# Mutating a nanobody against ParM

The target was the bacterial chromosome segregation protein ParM, possibly a single domain of it, and the binder was a nanobody (VHH).

Target sequence: MRLSGVQKDVLFVLYGLAERQLAGPFPAMQLFSILNKGRLQPVADTNFRRSCHTLNRHGLLSKYRDNQSLMLAFGLTEAGLEIAREVYHKRLTEME

Starting nanobody: QVQLVESGGGLVQAGGSLRLSCAASGSNFRILVMGWYRQAPGKQRDFLAVIEDLLFTDYADSVKGRFTISRDNAKNTAYLQMNSLKVEDTAVYYCAALSGDNGEEPYWGQGTQVTVSS

This is the structural model for those sequences.
Amino acid sequence: MRLSGVQKDVLFVLYGLAERQLAGPFPAMQLFSILNKGRLQPVADTNFRRSCHTLNRHGLLSKYRDNQSLMLAFGLTEAGLEIAREVYHKRLTEME
Amino acid sequence: QVQLVESGGGLVQAGGSLRLSCAASGSNFRILVMGWYRQAPGKQRDFLAVIEDLLFTDYADSVKGRFTISRDNAKNTAYLQMNSLKVEDTAVYYCAALSGDNGEEPYWGQGTQVTVSS
Repeated sequence: MRLSGVQKDVLFVLYGLAERQLAGPFPAMQLFSILNKGRLQPVADTNFRRSCHTLNRHGLLSKYRDNQSLMLAFGLTEAGLEIAREVYHKRLTEME
Repeated sequence: QVQLVESGGGLVQAGGSLRLSCAASGSNFRILVMGWYRQAPGKQRDFLAVIEDLLFTDYADSVKGRFTISRDNAKNTAYLQMNSLKVEDTAVYYCAALSGDNGEEPYWGQGTQVTVSS
């Protein structure tokens, strides 16, 4: 499966949270804030949201909408976890 | 700060159609998500439809195929086209919006009454 850079960023953030025993789902705005923390060129909100929805359509993210608010949250599926693990460890290897 | 005003409610016969509007106004705001909810007397507020600024939509199963959400980003306005209306669609309809300036807390409109008669 080909993944865009932003899609990989989303998977990287979610896997890193899962490694810290913070398994989702996470509000999209929280993920966006984490994804953009410290970036020289921030990802645009529209590109981030498109990427999350594409990952959901492909079965890599689950989607949750609160019944009493507009809050949208995403979490890794089992398939998403496997792919996110690969993305995460590849990036850690490239940092070394 | 964002203010939401619903309009387009009223009385309609079963099988009929109505189009609701929700206009957002304020200063220094960007509306990321807009949605529609409804509340019948004595019941909890129910989710109906949501649209994001890039046209991603979701619908409650009870209205899928009958209701269509849309938005005009230039006017900061969301619309709910309601077709094939049923008596059980009778409720107060509320607009909600998430703005980048208010984090995860939505703004809510004051509601517009929709009454479907047999």

Residues are numbered sequentially along each chain, not by an antibody scheme. Every structure and binding outcome here was computed, not measured.

In the starting model, the nanobody's CDR2 faced a basic patch on the target. Binder E52 formed salt bridges with target R49 and R65 and a hydrogen bond with H53, while binder D58 paired with K63 and R65. Binder L54 and F56 rested on the helix carrying T46, R50 and H53.

Nearby, binder V33, Y37, A96 and L98 surrounded L70 in a target loop, and framework residues Y37 and R45 hydrogen-bonded to that loop. Each variant was built on the best design so far, the baseline, and compared with it.

## E52Y

Once E52Y was introduced in CDR2, the predicted interaction weakened. The glutamate had engaged target R49, R65 and H53, whereas the tyrosine variant could not be placed reliably. A bulky neutral ring probably could not replace a carboxylate between arginines.

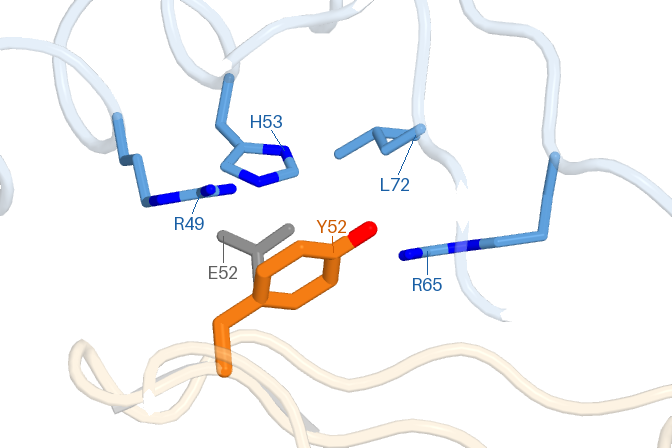
E52Y overlaid on the earlier pose near target R49, H53, R65 and L72, with the old side chain gray, the new one orange and target residues blue. Throughout, dashed lines are the polar contacts of just the one model drawn; the discussion ignores those that don't recur across predictions.

## L32I

Where L32I was made in CDR1, predicted affinity climbed, and this variant became the baseline. Leucine had grazed target M29 and D45, and isoleucine grazed D45 and R49. Binder E104 also gained a hydrogen bond to the backbone of target M29. The branched side chain may have settled the loop, but such light contacts did not clearly explain the gain.

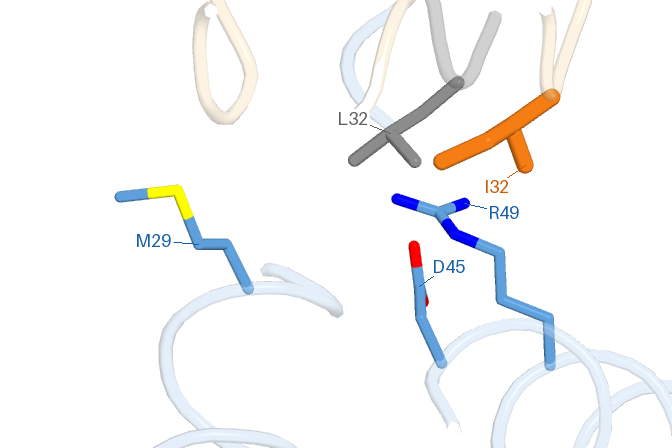
L32I beside target M29, D45 and R49.

## I32Y

With I32Y, modelled binding came out weaker than for the baseline. The light contact with target D45 and R49 gave way to an uncertain pose. Since leucine and isoleucine both fitted, the aromatic ring may have been too large.

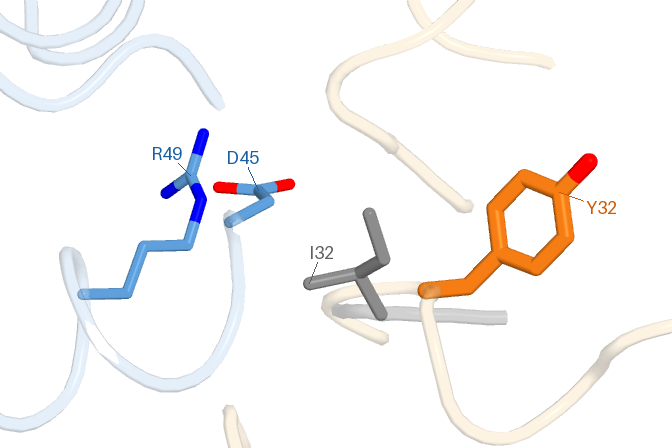
I32Y overlaid on the earlier pose near target D45 and R49.

## A97G

Once A97G was introduced in CDR3, the predicted interaction persisted essentially unaltered. Both residues only brushed target L70, so the methyl group seemed to contribute little. The hydrogen bond from binder E104 to target M29 disappeared without evident cost. The baseline kept A97.

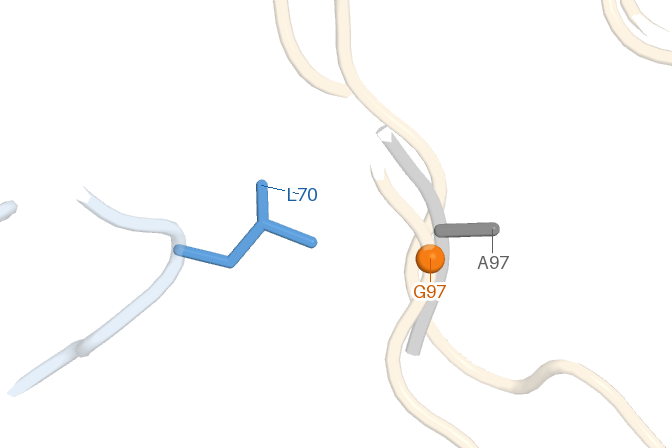
A97G next to target L70.

## E52I

Where E52I was made, predicted affinity fell steeply. No dependable pose replaced the glutamate's links to target R49, R65 and H53. Isoleucine, like tyrosine, removed the negative charge, suggesting that this basic site needed an acidic partner more than hydrophobic bulk.

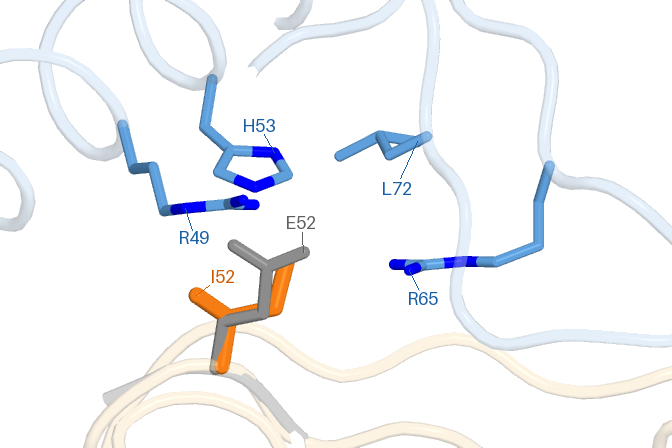
E52I overlaid on the earlier pose near target R49, H53, R65 and L72.

## G35I

With G35I in CDR1, computed binding came out weaker than for the baseline. Glycine had lain at the edge of target L70, and the isoleucine variant had no well-defined placement. The added side chain may have crowded the space that received L70.

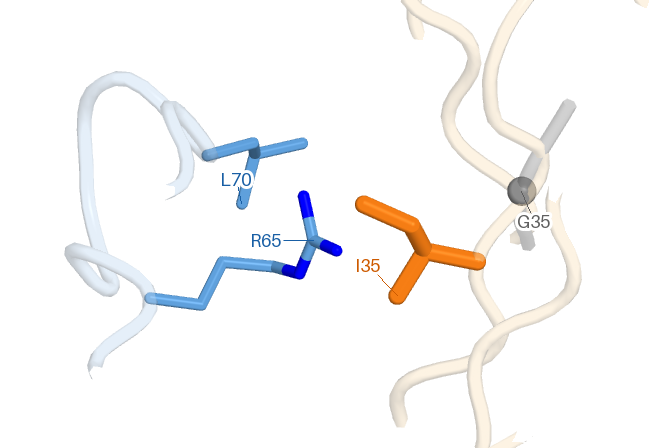
G35I with target R65 and L70.

## P106Q

Once P106Q was introduced in CDR3, the predicted interaction strengthened greatly. Proline had simply rested against target L70. Glutamine packed against S69 and L70 and hydrogen-bonded to the backbone of Q68 and L70. Its amide could satisfy exposed loop backbone groups as proline could not, a likely source of the gain.

Other contacts shifted too. Binder D53 gained a salt bridge to target R49, and binder L54 packed against T46 and R49. The binder lost Y37's packing on S69, E52's bridge to R65 and E104's hydrogen bond to M29. This variant became the baseline.

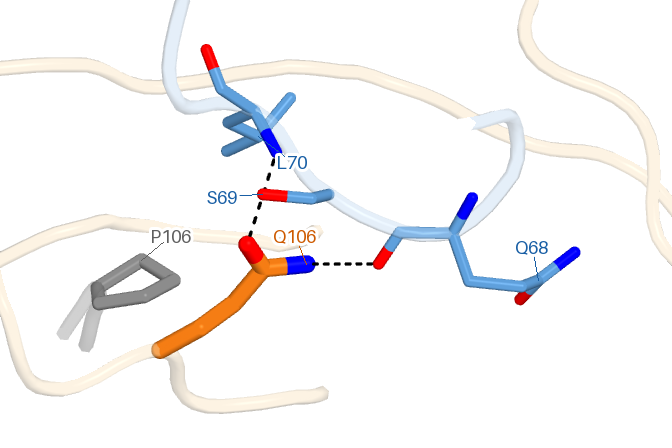
P106Q against target Q68, S69 and L70.

## A97P

Where A97P was made, predicted affinity dropped sharply. Alanine had scarcely reached target L70, yet the proline variant gave no trustworthy pose. Because glycine had been tolerated, proline's constrained backbone and missing amide hydrogen probably disturbed the base of CDR3.

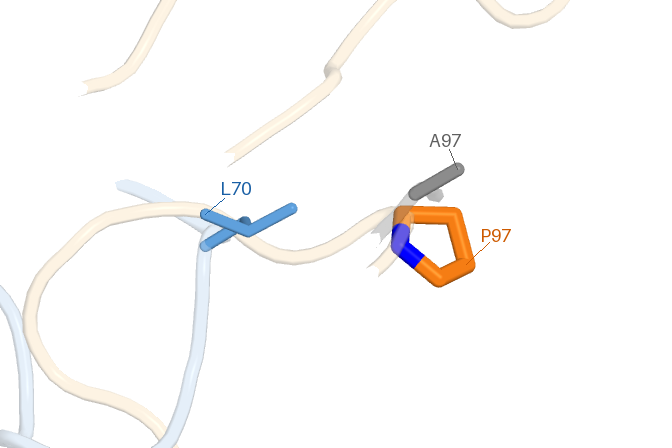
A97P overlaid on the earlier pose near target L70.

## R30Y and L98P

With R30Y in CDR1 and L98P in CDR3, modelled binding came out weaker than for the baseline. Binder R30 had formed a salt bridge with target D45, though close to the like-charged R49, and tyrosine made no lasting contact. Binder L98 had covered target L70 and M71, while proline reached only L70.

Binder D53 lost its bridge to R49, and L54 its packing on T46 and R49. New packing of binder I32 on D45 and F47 on L70 evidently did not compensate. Either mutation could have been responsible.

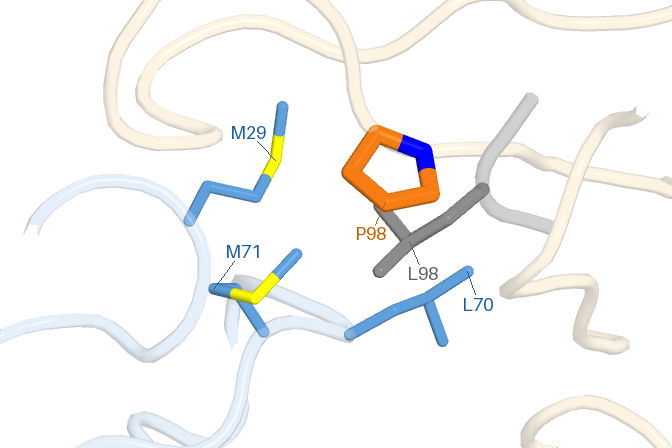
L98P with target M29, L70 and M71.

## V33M and L54R

Once V33M in CDR1 and L54R in CDR2 were introduced, the predicted interaction weakened. Methionine extended valine's contact with target L70 to M71, but arginine gave up leucine's packing on T46, R49 and R50. Binder E52 no longer packed on H53, nor L98 on L70, although binder R45 gained a hydrogen bond to Q68. Repulsion from the target's arginines was a plausible cause, but neither mutation was tested alone.

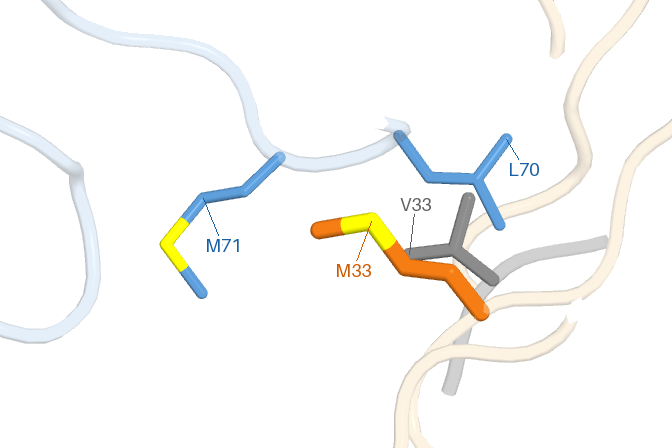
V33M with target L70 and M71.

## L54V and F56Y

Where L54V and F56Y were made in CDR2, predicted affinity climbed, and both were carried forward. Valine kept contact with target T46 and R50 but not R49. Phenylalanine had packed on R50 and H53, whereas tyrosine packed on H53 and L72 and hydrogen-bonded to K63. Binder R45 also gained a hydrogen bond to Q68. The tyrosine hydroxyl seemed well suited to the nearby lysine, although the credit belonged to the pair.

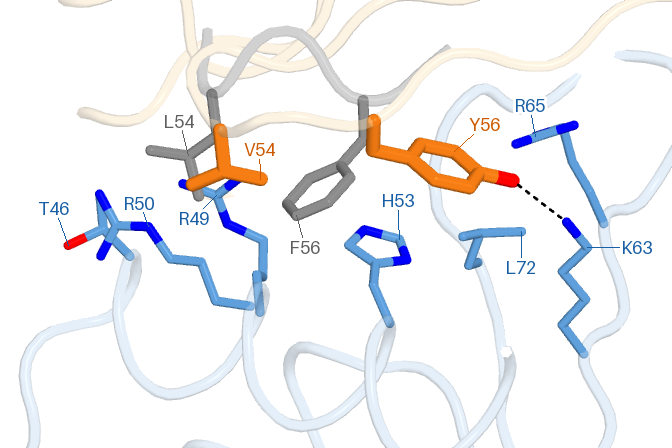
L54V and F56Y among target T46, R49, R50, H53, K63, R65 and L72.

## D58N

With D58N in CDR2, computed binding came out far weaker than for the baseline. Aspartate had formed salt bridges with target K63 and R65, which asparagine hardly contacted. The two side chains are nearly the same size, so the loss pointed to charge.

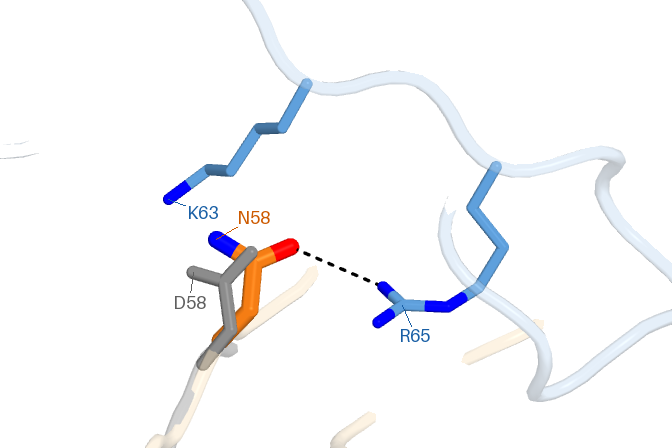
D58N facing target K63 and R65.

## G103P

Once G103P was introduced in CDR3, the predicted interaction strengthened, giving a new baseline. Glycine had skimmed target M29 and M71, while proline packed against M29. The ring offered the methionine a nonpolar surface and may also have stiffened the loop.

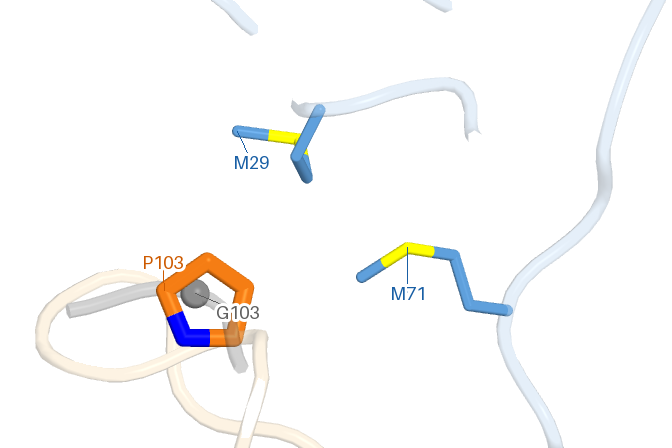
G103P beside target M29 and M71.

## N28D and D58E

Where N28D in CDR1 and D58E were made, predicted affinity was about preserved. Position 28 had no stable target contact in either form. At position 58, aspartate's salt bridge to target K63 was exchanged for a glutamate bridge to R65, consistent with charge mattering more than length. Neither mutation was kept.

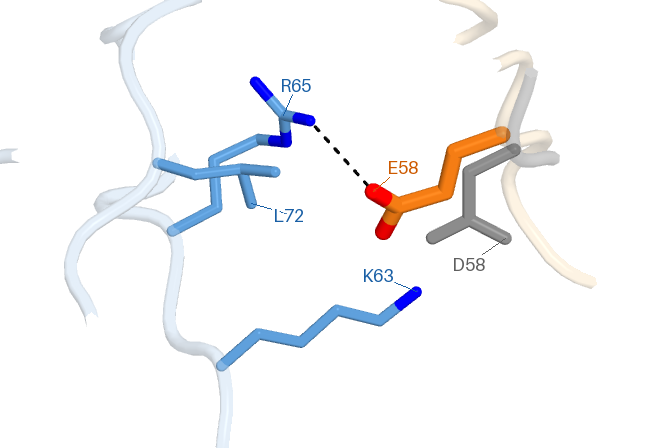
D58E near target K63, R65 and L72.

## E105K

With E105K in CDR3, modelled binding came out about equal to the baseline. Neither side chain held a contact with the target, which probably made the charge reversal tolerable. The bridge from binder D58 to target K63 also vanished, and the contacts did not explain why this cost so little. The baseline kept E105.

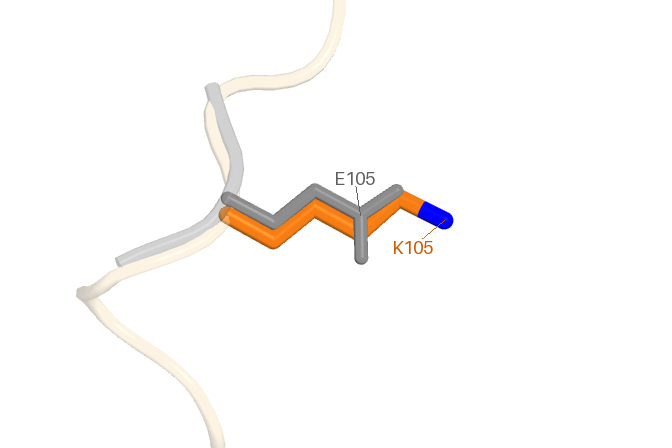
E105K, with no target residue close enough to be drawn.

## R30Q and D53T

Once R30Q in CDR1 and D53T in CDR2 were introduced, the predicted interaction weakened greatly. Glutamine lost arginine's salt bridge to target D45. Threonine lost aspartate's bridge to R49 and only grazed D45 and T46. The binder also lost R45's backbone hydrogen bond to N67, V54's packing on R50 and D58's bridge to K63. Removing complementary charges probably loosened the interface, but the mutations' shares could not be separated.

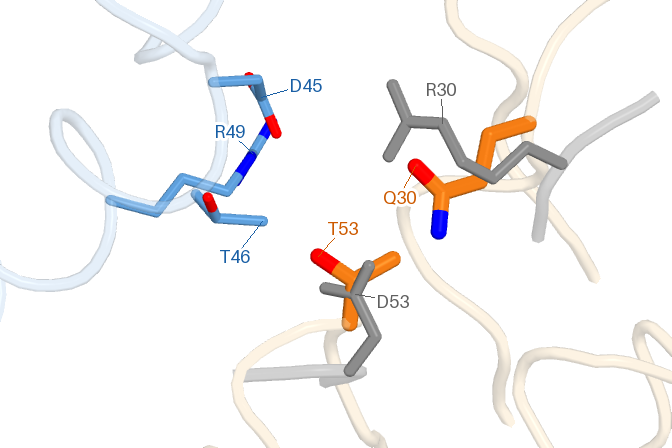
D53T and R30Q near target D45, T46 and R49.

## The resulting design

The best design carried L32I, L54V, F56Y, G103P and P106Q. It was predicted to bind far better than the start, with a confidently modelled interface.

Final nanobody: QVQLVESGGGLVQAGGSLRLSCAASGSNFRIIVMGWYRQAPGKQRDFLAVIEDVLYTDYADSVKGRFTISRDNAKNTAYLQMNSLKVEDTAVYYCAALSGDNPEEQYWGQGTQVTVSS

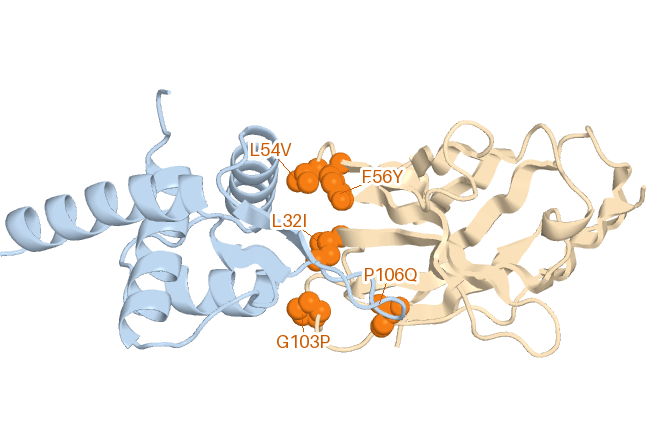
The whole final complex, with the target pale blue, the binder pale orange and side chains that differ from the start as orange spheres.

## What this target wants from a binder

The predictions favored acidic side chains facing the target's basic patch: glutamate at binder position 52 for R49 and H53, and a carboxylate at 58 for K63 or R65. They also favored keeping binder R30 and D53 opposite target D45 and R49, although these were only changed alongside other mutations. Valine at 54 and tyrosine at 56, together, suited the neighboring helix and K63.

At the target's L70 loop, the models favored a nonpolar cradle of binder V33, Y37, V50, A96 and L98. Backbone hydrogen bonds from Y37, R45 and especially glutamine at 106 completed that site. Proline at binder position 103 suited target M29, and isoleucine was preferred at 32.

The predictions argued against neutralizing binder position 52 or 58, adding aromatic bulk at 32, filling G35 with isoleucine and placing proline at 97. Arginine at 54 and proline at 98 were suspect, on paired evidence only. Charge changes at the non-contacting positions 28 and 105 brought no predicted benefit.